# Changing a nanobody against thioredoxin

A bulky tryptophan sits just ahead of the catalytic cysteine pair of thioredoxin, a small redox protein. Our target is a thioredoxin from Pseudomonadota, and the binder is a 115-residue nanobody. Nothing here is measured in a lab: the structures and outcomes are all computer predictions.

Target sequence: MSEHIVNVTDASFEQDVLKADGPVLVDYWAEWCGPCKMIAPVLDEVARDYQGKLKVCKLNIDENQDTPPKYGVRGIPTLMLFKDGNVEATKVGALSKSQLAAFLDANI

Starting nanobody: EVQLVESGGGLVQTGDSLRLSCAASGSISVGGATAWFRQAPGKQRELVARVKSNGAREYADFAKVRFTISRDTAKQTVYLQMSSLRPEDTAVYYCAVDEIVAAYWGQGTQVTVSS

Predicted structure:
């Protein structure tokens, strides 16, 4: 488990994401999702590079089935940026590191 | 815009057959990896059947004899043929497509099997 990525659940989502101090990026993923596994190393790099600027979380949609419908998630990977408990931006699909950095820099 | 719409569900009796359909619209191709999943109330979503990107088919143990996944790429439609239905098959059935950069699923279609 990456030291810089928080695994969140339906039960912990409010505290870890909605009530967090500062921006939070949530990666919605599943074990069967090939593209989700392709971006895992990109997320590890970003979590390290943005330490102190951004909290990076992952939510497994098979193990946590209440939260994804609340936010309209019907495709994975979904990268959803939260600020002060509100959805600031959403991107569906695997991204390169440069694409993810551009997405974050435009919205943090 | 990508959209998957499942249909063909309904209320049936034990022993009946149903064919579920999944229509893809927009730029989605059903020629890649496709799957059916199901979720009963209070249970985790589970794989029913899958066509891998190489064309190989996989089935969950409960589905191997009774269910068949197929697709019609000309119609951009994925099917699940279900036979010998049992009450434990009651669930919402979801179609999923795994494209190169993302996997998607639809809203689901309810299948209810009465004893």
């Amino acid at each position: 488990m990456s030291e810089h990525i928080v695994n969140v659940t339906d039960a912990s989502f409010e505290q870890d994401v909605l009530k967090a101090d500062g921006p939070v990026l949530v990666d919605y993923w599943a074990e069967w999702c090939g593209p989700c596994k392709m971006i895992a190393p990109v997320l590890d790099e970003v979590a390290r590079d943005y330490q102190g600027k951004l909290k990076v979380c992952k939510l497994n949609i098979d193990e946590n089935q209440d939260t994804p419908p609340k936010y309209g998630v019907r495709g994975i990977p979904t990268l959803m940026l939260f600020k002060d408990g509100n959805v600031e931006a959403t991107k569906v699909g695997a991204l390169s590191k440069s694409q993810l950095a551009a997405f974050l820099d435009a919205n943090i | 815009e990508v959209q998957l719409v499942e249909s063909g569900g309904g209320l049936v009796q034990t022993g009946d057959s149903l064919r579920l359909s999944c229509a893809a619209s927009g730029s989605i191709s059903v020629g890649g990896a496709t799957a059916w999943f199901r979720q009963a109330p209070g249970k985790q979503r589970e794989l029913v059947a899958r066509v891998k990107s190489n064309g190989a088919r996989e089935y969950a143990d409960f589905a191997k004899v009774r269910f068949t996944i197929s697709r019609d790429t000309a119609k951009q439609t994925v099917y699940l043929q279900m036979s010998s239905l049992r009450p434990e098959d009651t669930a919402v059935y979801y179609c999923a497509v795994d494209e190169i950069v993302a996997a998607y699923w639809g809203q689901g279609t309810q299948v209810t099997v009465s004893s």

Numbering is sequential along each chain, with no antibody scheme. Each candidate is made from the best design so far, the template, and compared with it. Changes are always in the binder, which starts without a reliable pose on the target.

## Candidate 1

Four CDR3 residues change: Ile100 to Met, Val101 to Tyr, Ala102 to Tyr and Tyr104 to Ser. The variant's predicted grip is no tighter or looser than before. Even with aromatic bulk moved toward the middle of the loop, the pose stays uncertain, so there are no contacts to interpret. The template stays.

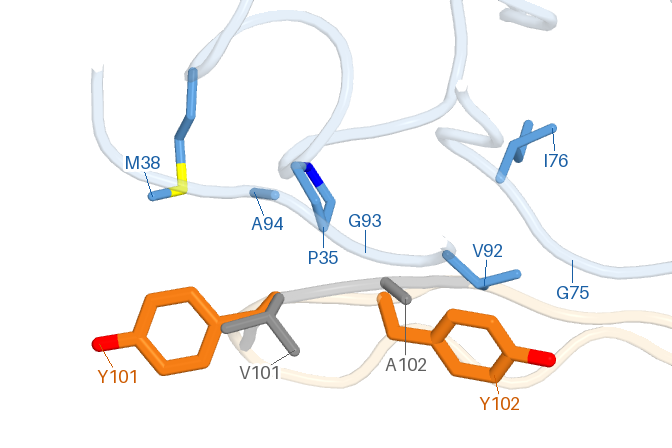
Val101 to Tyr and Ala102 to Tyr near target Pro35, Met38, Ile76 and Val92, with old side chains gray, new ones orange and target residues blue. Each close-up shows one of several predicted models, with close polar atoms joined by dashes; the text follows the consensus of the predictions, so the two can differ.

## Candidate 2

Again in CDR3, we have Glu99 to Gln, Val101 to Ala, Ala102 to Pro and Ala103 to Glu. Against the template, this is predicted to be the weaker binder. The loop's negative charge moves along and a proline restricts its backbone, but with neither design convincingly docked, the cause is unclear.

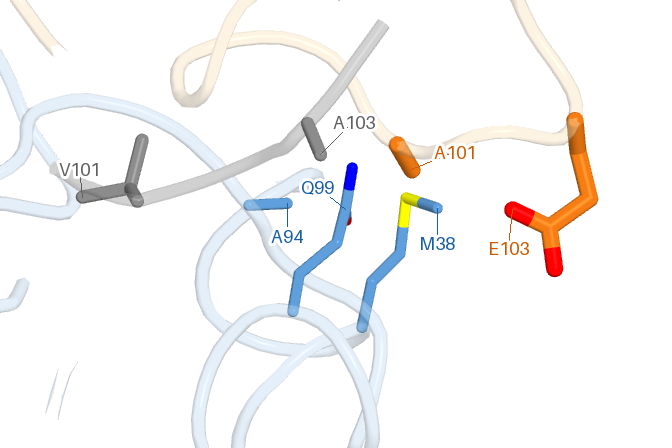
Ala103 to Glu and Val101 to Ala, with the old binder laid onto the new pose, near target Met38, Ala94 and Gln99.

## Candidate 3

Tyr104 changes to Ser on its own, and the computed affinity declines. Losing the ring removes nonpolar surface from CDR3, which may matter, though there is still no trustworthy pose to check. Tyr104 stays.

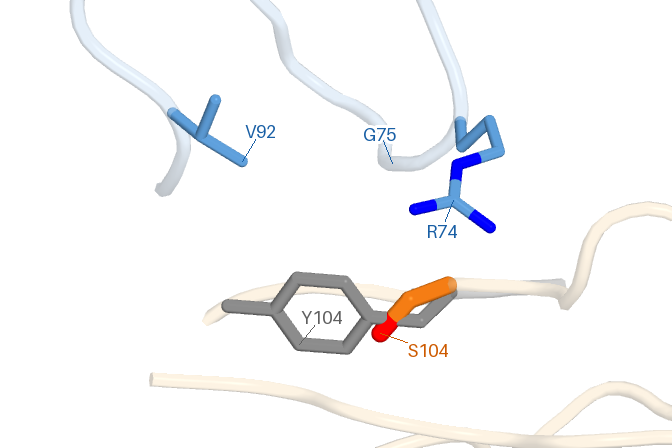
Tyr104 to Ser beside target Arg74, Gly75 and Val92.

## Candidate 4

Carrying Glu99 to Thr in CDR3, the nanobody is predicted to bind better than the template. A credible pose now appears, with Thr99 just grazing target Pro35. Such light contact hardly explains the gain. Perhaps a short, neutral side chain is easier than a carboxylate to bring near this nonpolar patch. This becomes the template.

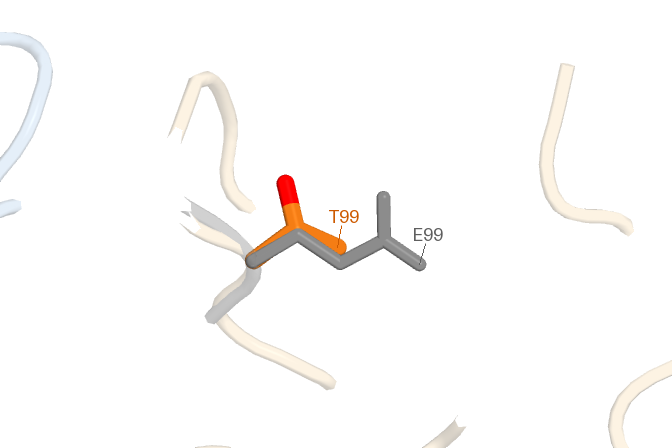
Glu99 to Thr, with no target residue close enough to draw.

## Candidate 5

The CDR3 changes are Ile100 to Pro and Ala103 to Val. The modelled grip is tighter than before.

Pro100 brushes target Pro35 and Met38, as Ile did. Val103 keeps alanine's packing against target Trp32 and its backbone hydrogen bond with target Ile76, while binder Tyr104 loses its packing on target Gly75. Proline may stiffen the loop, and valine may offer the indole more nonpolar surface, but we can't separate their effects. Both carry forward.

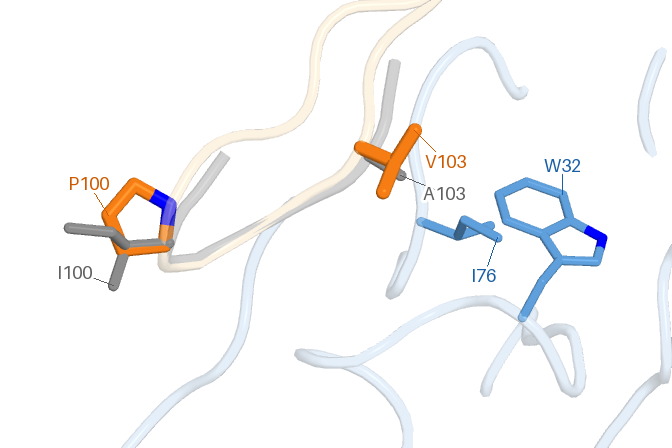
Ala103 to Val and Ile100 to Pro, with target Trp32 and Ile76.

## Candidate 6

This combines Thr34 to Val in CDR1, Arg57 to Thr in CDR2, and Asp98 to Phe and Val101 to Thr in CDR3. It is computed to be a stronger binder than the template.

Positions 34 and 57 have no lasting target contact before or after. Thr101 retains valine's backbone hydrogen bond with target Ala94. Phe98 lightly touches target Trp32, where Asp made no steady contact. Trading a charge for a ring beside an indole plausibly helps, but the credit belongs to the set, and all four enter the template.

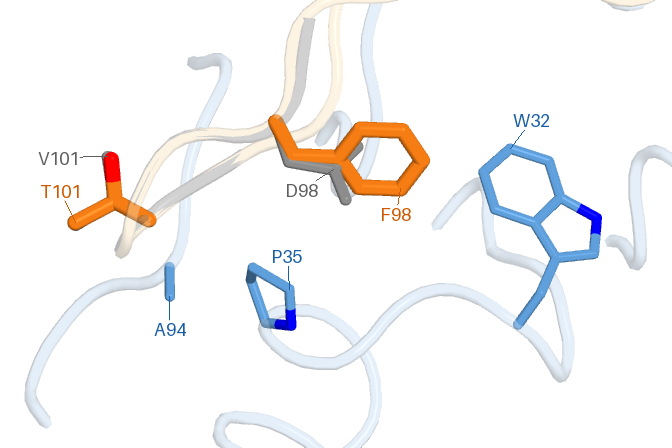
Val101 to Thr and Asp98 to Phe, with target Trp32, Pro35 and Ala94.

## Candidate 7

Ala56 to Arg in CDR2 accompanies Phe98 to Pro, Thr101 to Tyr and Val103 to Ser in CDR3. Predicted affinity declines sharply.

Position 56 remains out of contact, and the backbone bonds from 101 and 103 survive. Pro98 gives up the touch on target Trp32, and Ser103 meets that ring with a smaller, polar side chain. Poorer nonpolar cover for Trp32 is a reasonable suspect. The template is unchanged.

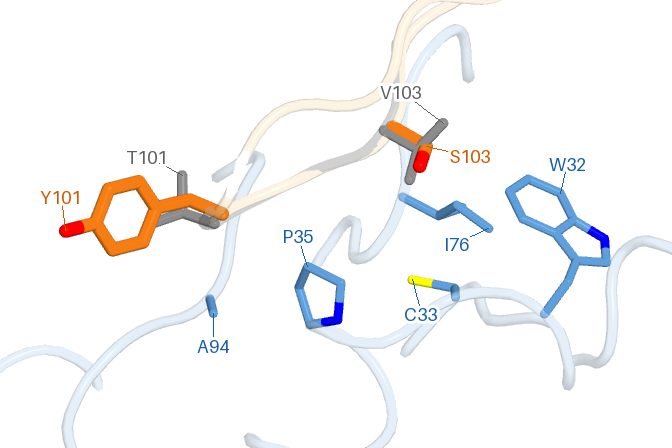
Val103 to Ser and Thr101 to Tyr, with target Trp32, Cys33, Pro35, Ile76 and Ala94.

## Candidate 8

With Pro100 to Trp and Tyr104 to Gln in CDR3, the nanobody is expected to bind far worse than the template.

For all its size, Trp100 only skims target Pro35 and Met38, as proline did. Tyr104 rests on target Val92, whereas Gln104 lies against Gly75 instead. The binder's neighbouring framework residue, Trp105, also loses its packing on target Val73. This end of the loop seems to sit less well, though either change could be responsible.

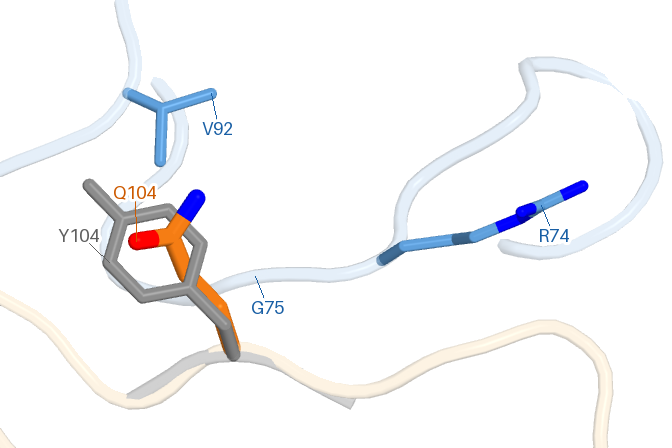
Tyr104 to Gln beside target Arg74, Gly75 and Val92.

## Candidate 9

Here Lys52 changes to Arg in CDR2, with Pro100 to Glu, Thr101 to Asn and Val103 to Ser in CDR3. The predicted grip is much looser than before.

Position 52 makes no steady contact either way. Glu100 still grazes target Pro35 but no longer reaches Met38. Asn101 and Ser103 keep their backbone bonds, and Ser103 still lies against target Trp32. My inference is that the loop has become too polar for the nonpolar side chains it faces.

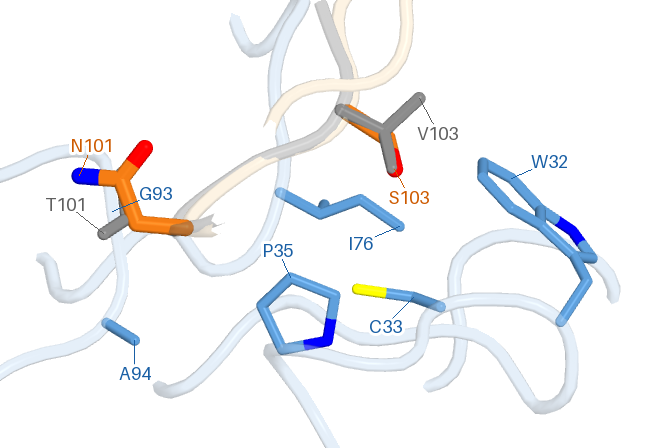
Val103 to Ser and Thr101 to Asn, with target Trp32, Pro35, Ile76 and Ala94.

## Candidate 10

Tyr104 to Asp is the only change. The result is modelled as a far weaker binder than the template.

Packing on target Val92 gives way to glancing contact with Arg74, Gly75 and Val92, and no salt bridge to the arginine appears. Binder Phe98 settles more fully onto target Trp32, without making up the loss. A carboxylate is probably costly to shield from water beside Val92.

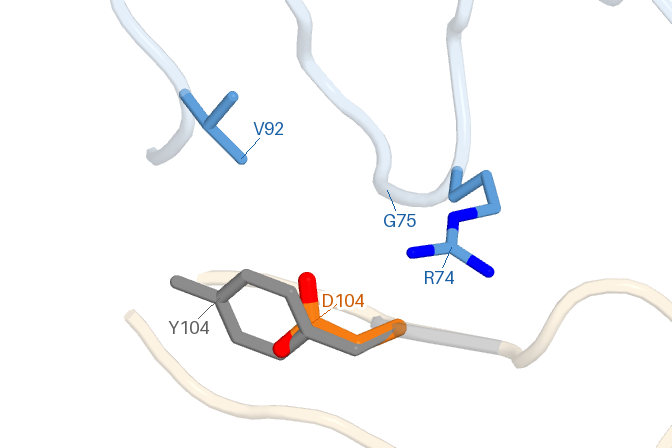
Tyr104 to Asp beside target Arg74, Gly75 and Val92.

## Candidate 11

For Asn54 to Asp in CDR2, computed affinity holds steady. Neither residue has a lasting target contact, which likely explains why the added charge is tolerated here. The template keeps Asn54.

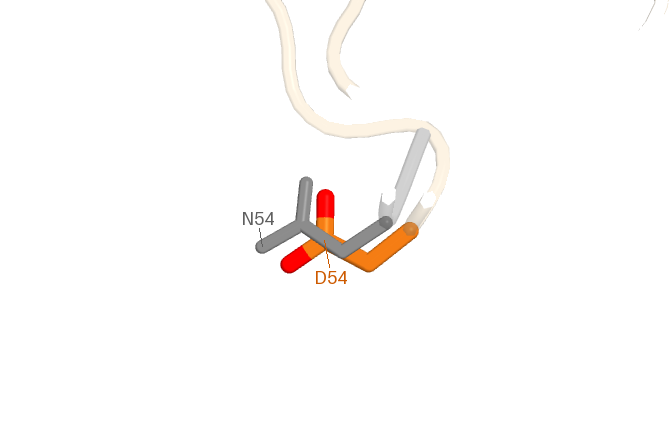
Asn54 to Asp, with no target residue near enough to show.

## Candidate 12

Carrying Ala102 to Leu in CDR3, the nanobody is predicted to bind worse than the template.

Alanine sits lightly among target Pro35, Ile76, Pro77, Val92 and Gly93. Leucine presses against Gly75, Ile76, Val92 and Gly93, and binder Gln39 gains a hydrogen bond to the backbone of target Asp62. However, binder Tyr104 loses its packing on Val92. The larger side chain may crowd a shallow hollow and shift its neighbours. Ala102 stays.

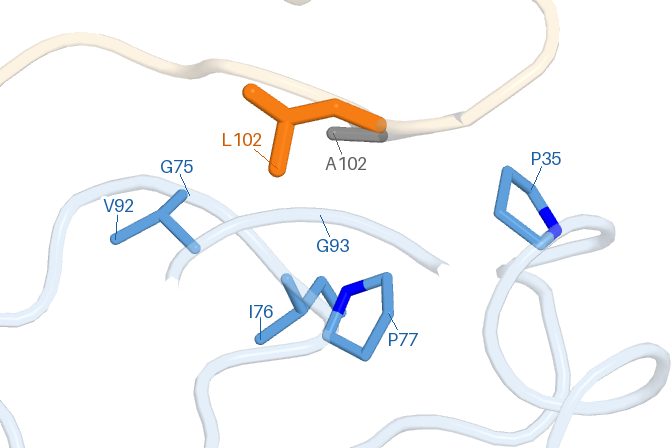
Ala102 to Leu among target Pro35, Gly75, Ile76, Pro77, Val92 and Gly93.

## Candidate 13

A whole CDR3 stretch changes: Thr101 to Pro, Ala102 to Pro, Val103 to Asn and Tyr104 to Trp. The expected grip is far looser than before.

The pose becomes unreliable, so the template's backbone bonds to target Ala94 and Ile76 and its packing on Trp32 and Val92 can no longer be assigned. Proline has no backbone NH, and consecutive prolines could force an unsuitable loop shape, but no change is isolated.

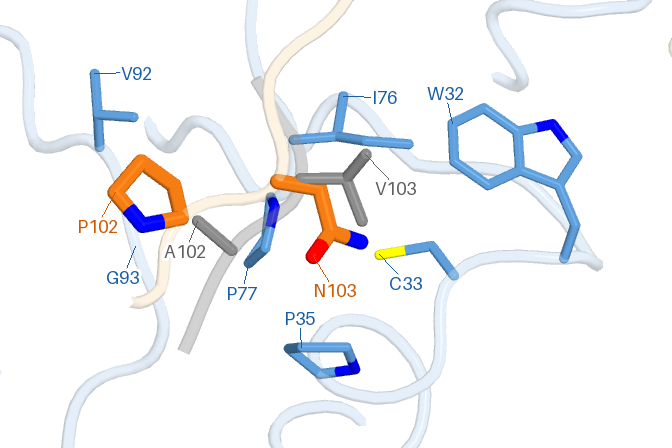
Val103 to Asn and Ala102 to Pro, with target Trp32, Pro35, Ile76 and Val92.

## Candidate 14

Ile28 to Val in CDR1 and Gly55 to Asp in CDR2 join Thr101 to Tyr and Val103 to Ser in CDR3. This is predicted to be a weaker binder than the template.

Positions 28 and 55 stay out of contact, while 101 and 103 keep their partners, so the contacts offer no direct explanation. Ser103 recurs from candidates 7 and 9, hinting that target Trp32 prefers a nonpolar neighbour, although position 101 also changes each time.

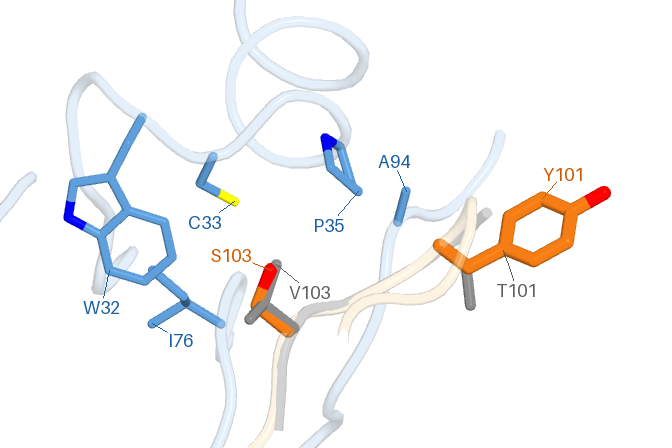
Val103 to Ser and Thr101 to Tyr near target Trp32, Cys33, Pro35, Ile76 and Ala94.

## Candidate 15

With Tyr104 to Leu alone, modelled affinity holds steady. Leucine trades tyrosine's packing on target Val92 for light contact with Arg74, Gly75 and Val92, just as Asp did in candidate 10. Since their outcomes differ so much, nonpolar character appears to matter more than the ring or the exact contacts. The template keeps Tyr104.

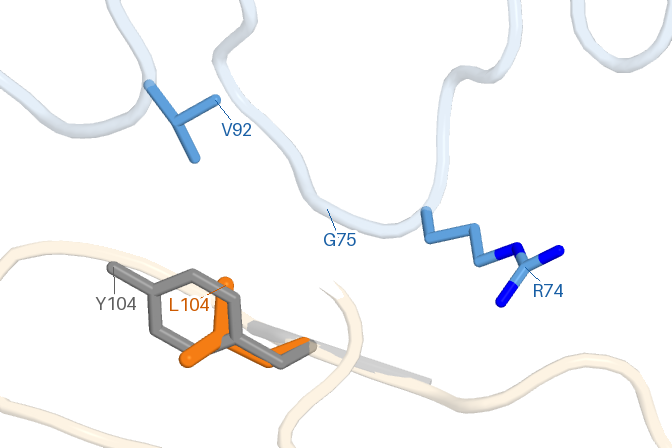
Tyr104 to Leu beside target Arg74, Gly75 and Val92.

## Candidate 16

Given Val103 to Thr and Tyr104 to Pro, the nanobody is computed to bind far worse than the template.

Thr103 preserves the packing on target Trp32 and the backbone bond with Ile76, but swaps a methyl for a hydroxyl. Pro104 only brushes target Arg74 and Gly75 and leaves Val92 altogether. Added polarity, lost reach and a constrained backbone could each contribute.

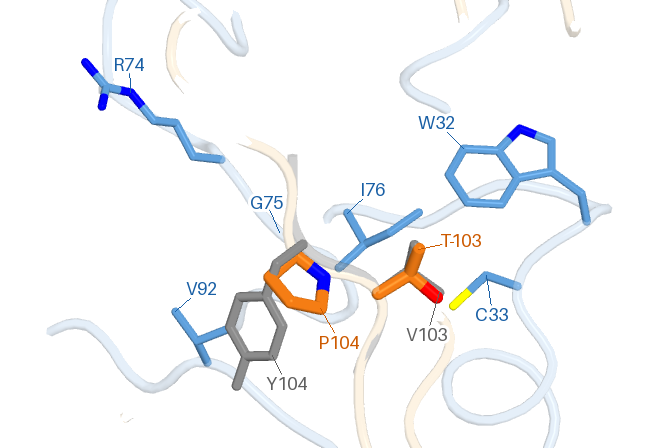
Val103 to Thr and Tyr104 to Pro, with target Trp32, Arg74, Gly75, Ile76 and Val92.

## What this target wants

The best design is candidate 6, carrying Thr34 to Val, Arg57 to Thr, Asp98 to Phe, Glu99 to Thr, Ile100 to Pro, Val101 to Thr and Ala103 to Val. It is predicted to bind far better than the start, with moderate confidence in its interface.

Final nanobody: EVQLVESGGGLVQTGDSLRLSCAASGSISVGGAVAWFRQAPGKQRELVARVKSNGATEYADFAKVRFTISRDTAKQTVYLQMSSLRPEDTAVYYCAVFTPTAVYWGQGTQVTVSS

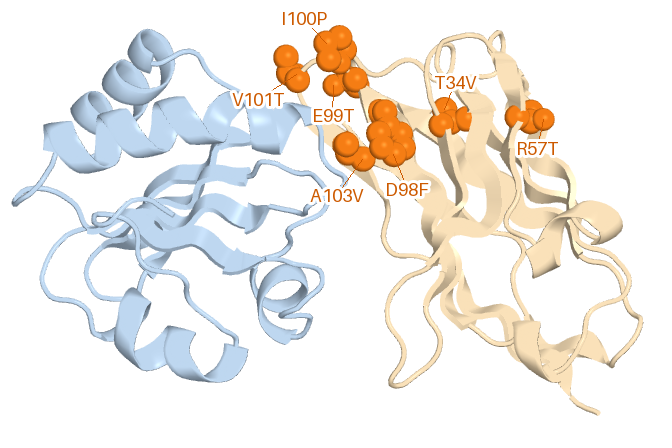
The whole final complex, with the target pale blue, the binder pale orange and side chains that differ from the start as orange spheres.

The predictions favor an interface carried by CDR3 and the framework. Binder Thr101, Val103 and Trp105 form backbone-to-backbone hydrogen bonds with target Ala94, Ile76 and Arg74, respectively. Binder Arg45, Val103 and Trp105 pack against target Trp32, with Trp105 also covering Ile61 and Val73 through Ile76. Binder Gln39 hydrogen-bonds to target Gln65. These framework positions are untested by any change.

From single changes, the predictions favor Thr over Glu at binder position 99, a small residue at 102, and a sizeable nonpolar side chain at 104, either Tyr or Leu. Support for Phe98, Pro100, Thr101 and a nonpolar Val103 comes only from combined changes. They argue against Asp or Ser at 104 and extra bulk at 102, and more tentatively against polar residues at 103 and prolines from 101 to 104.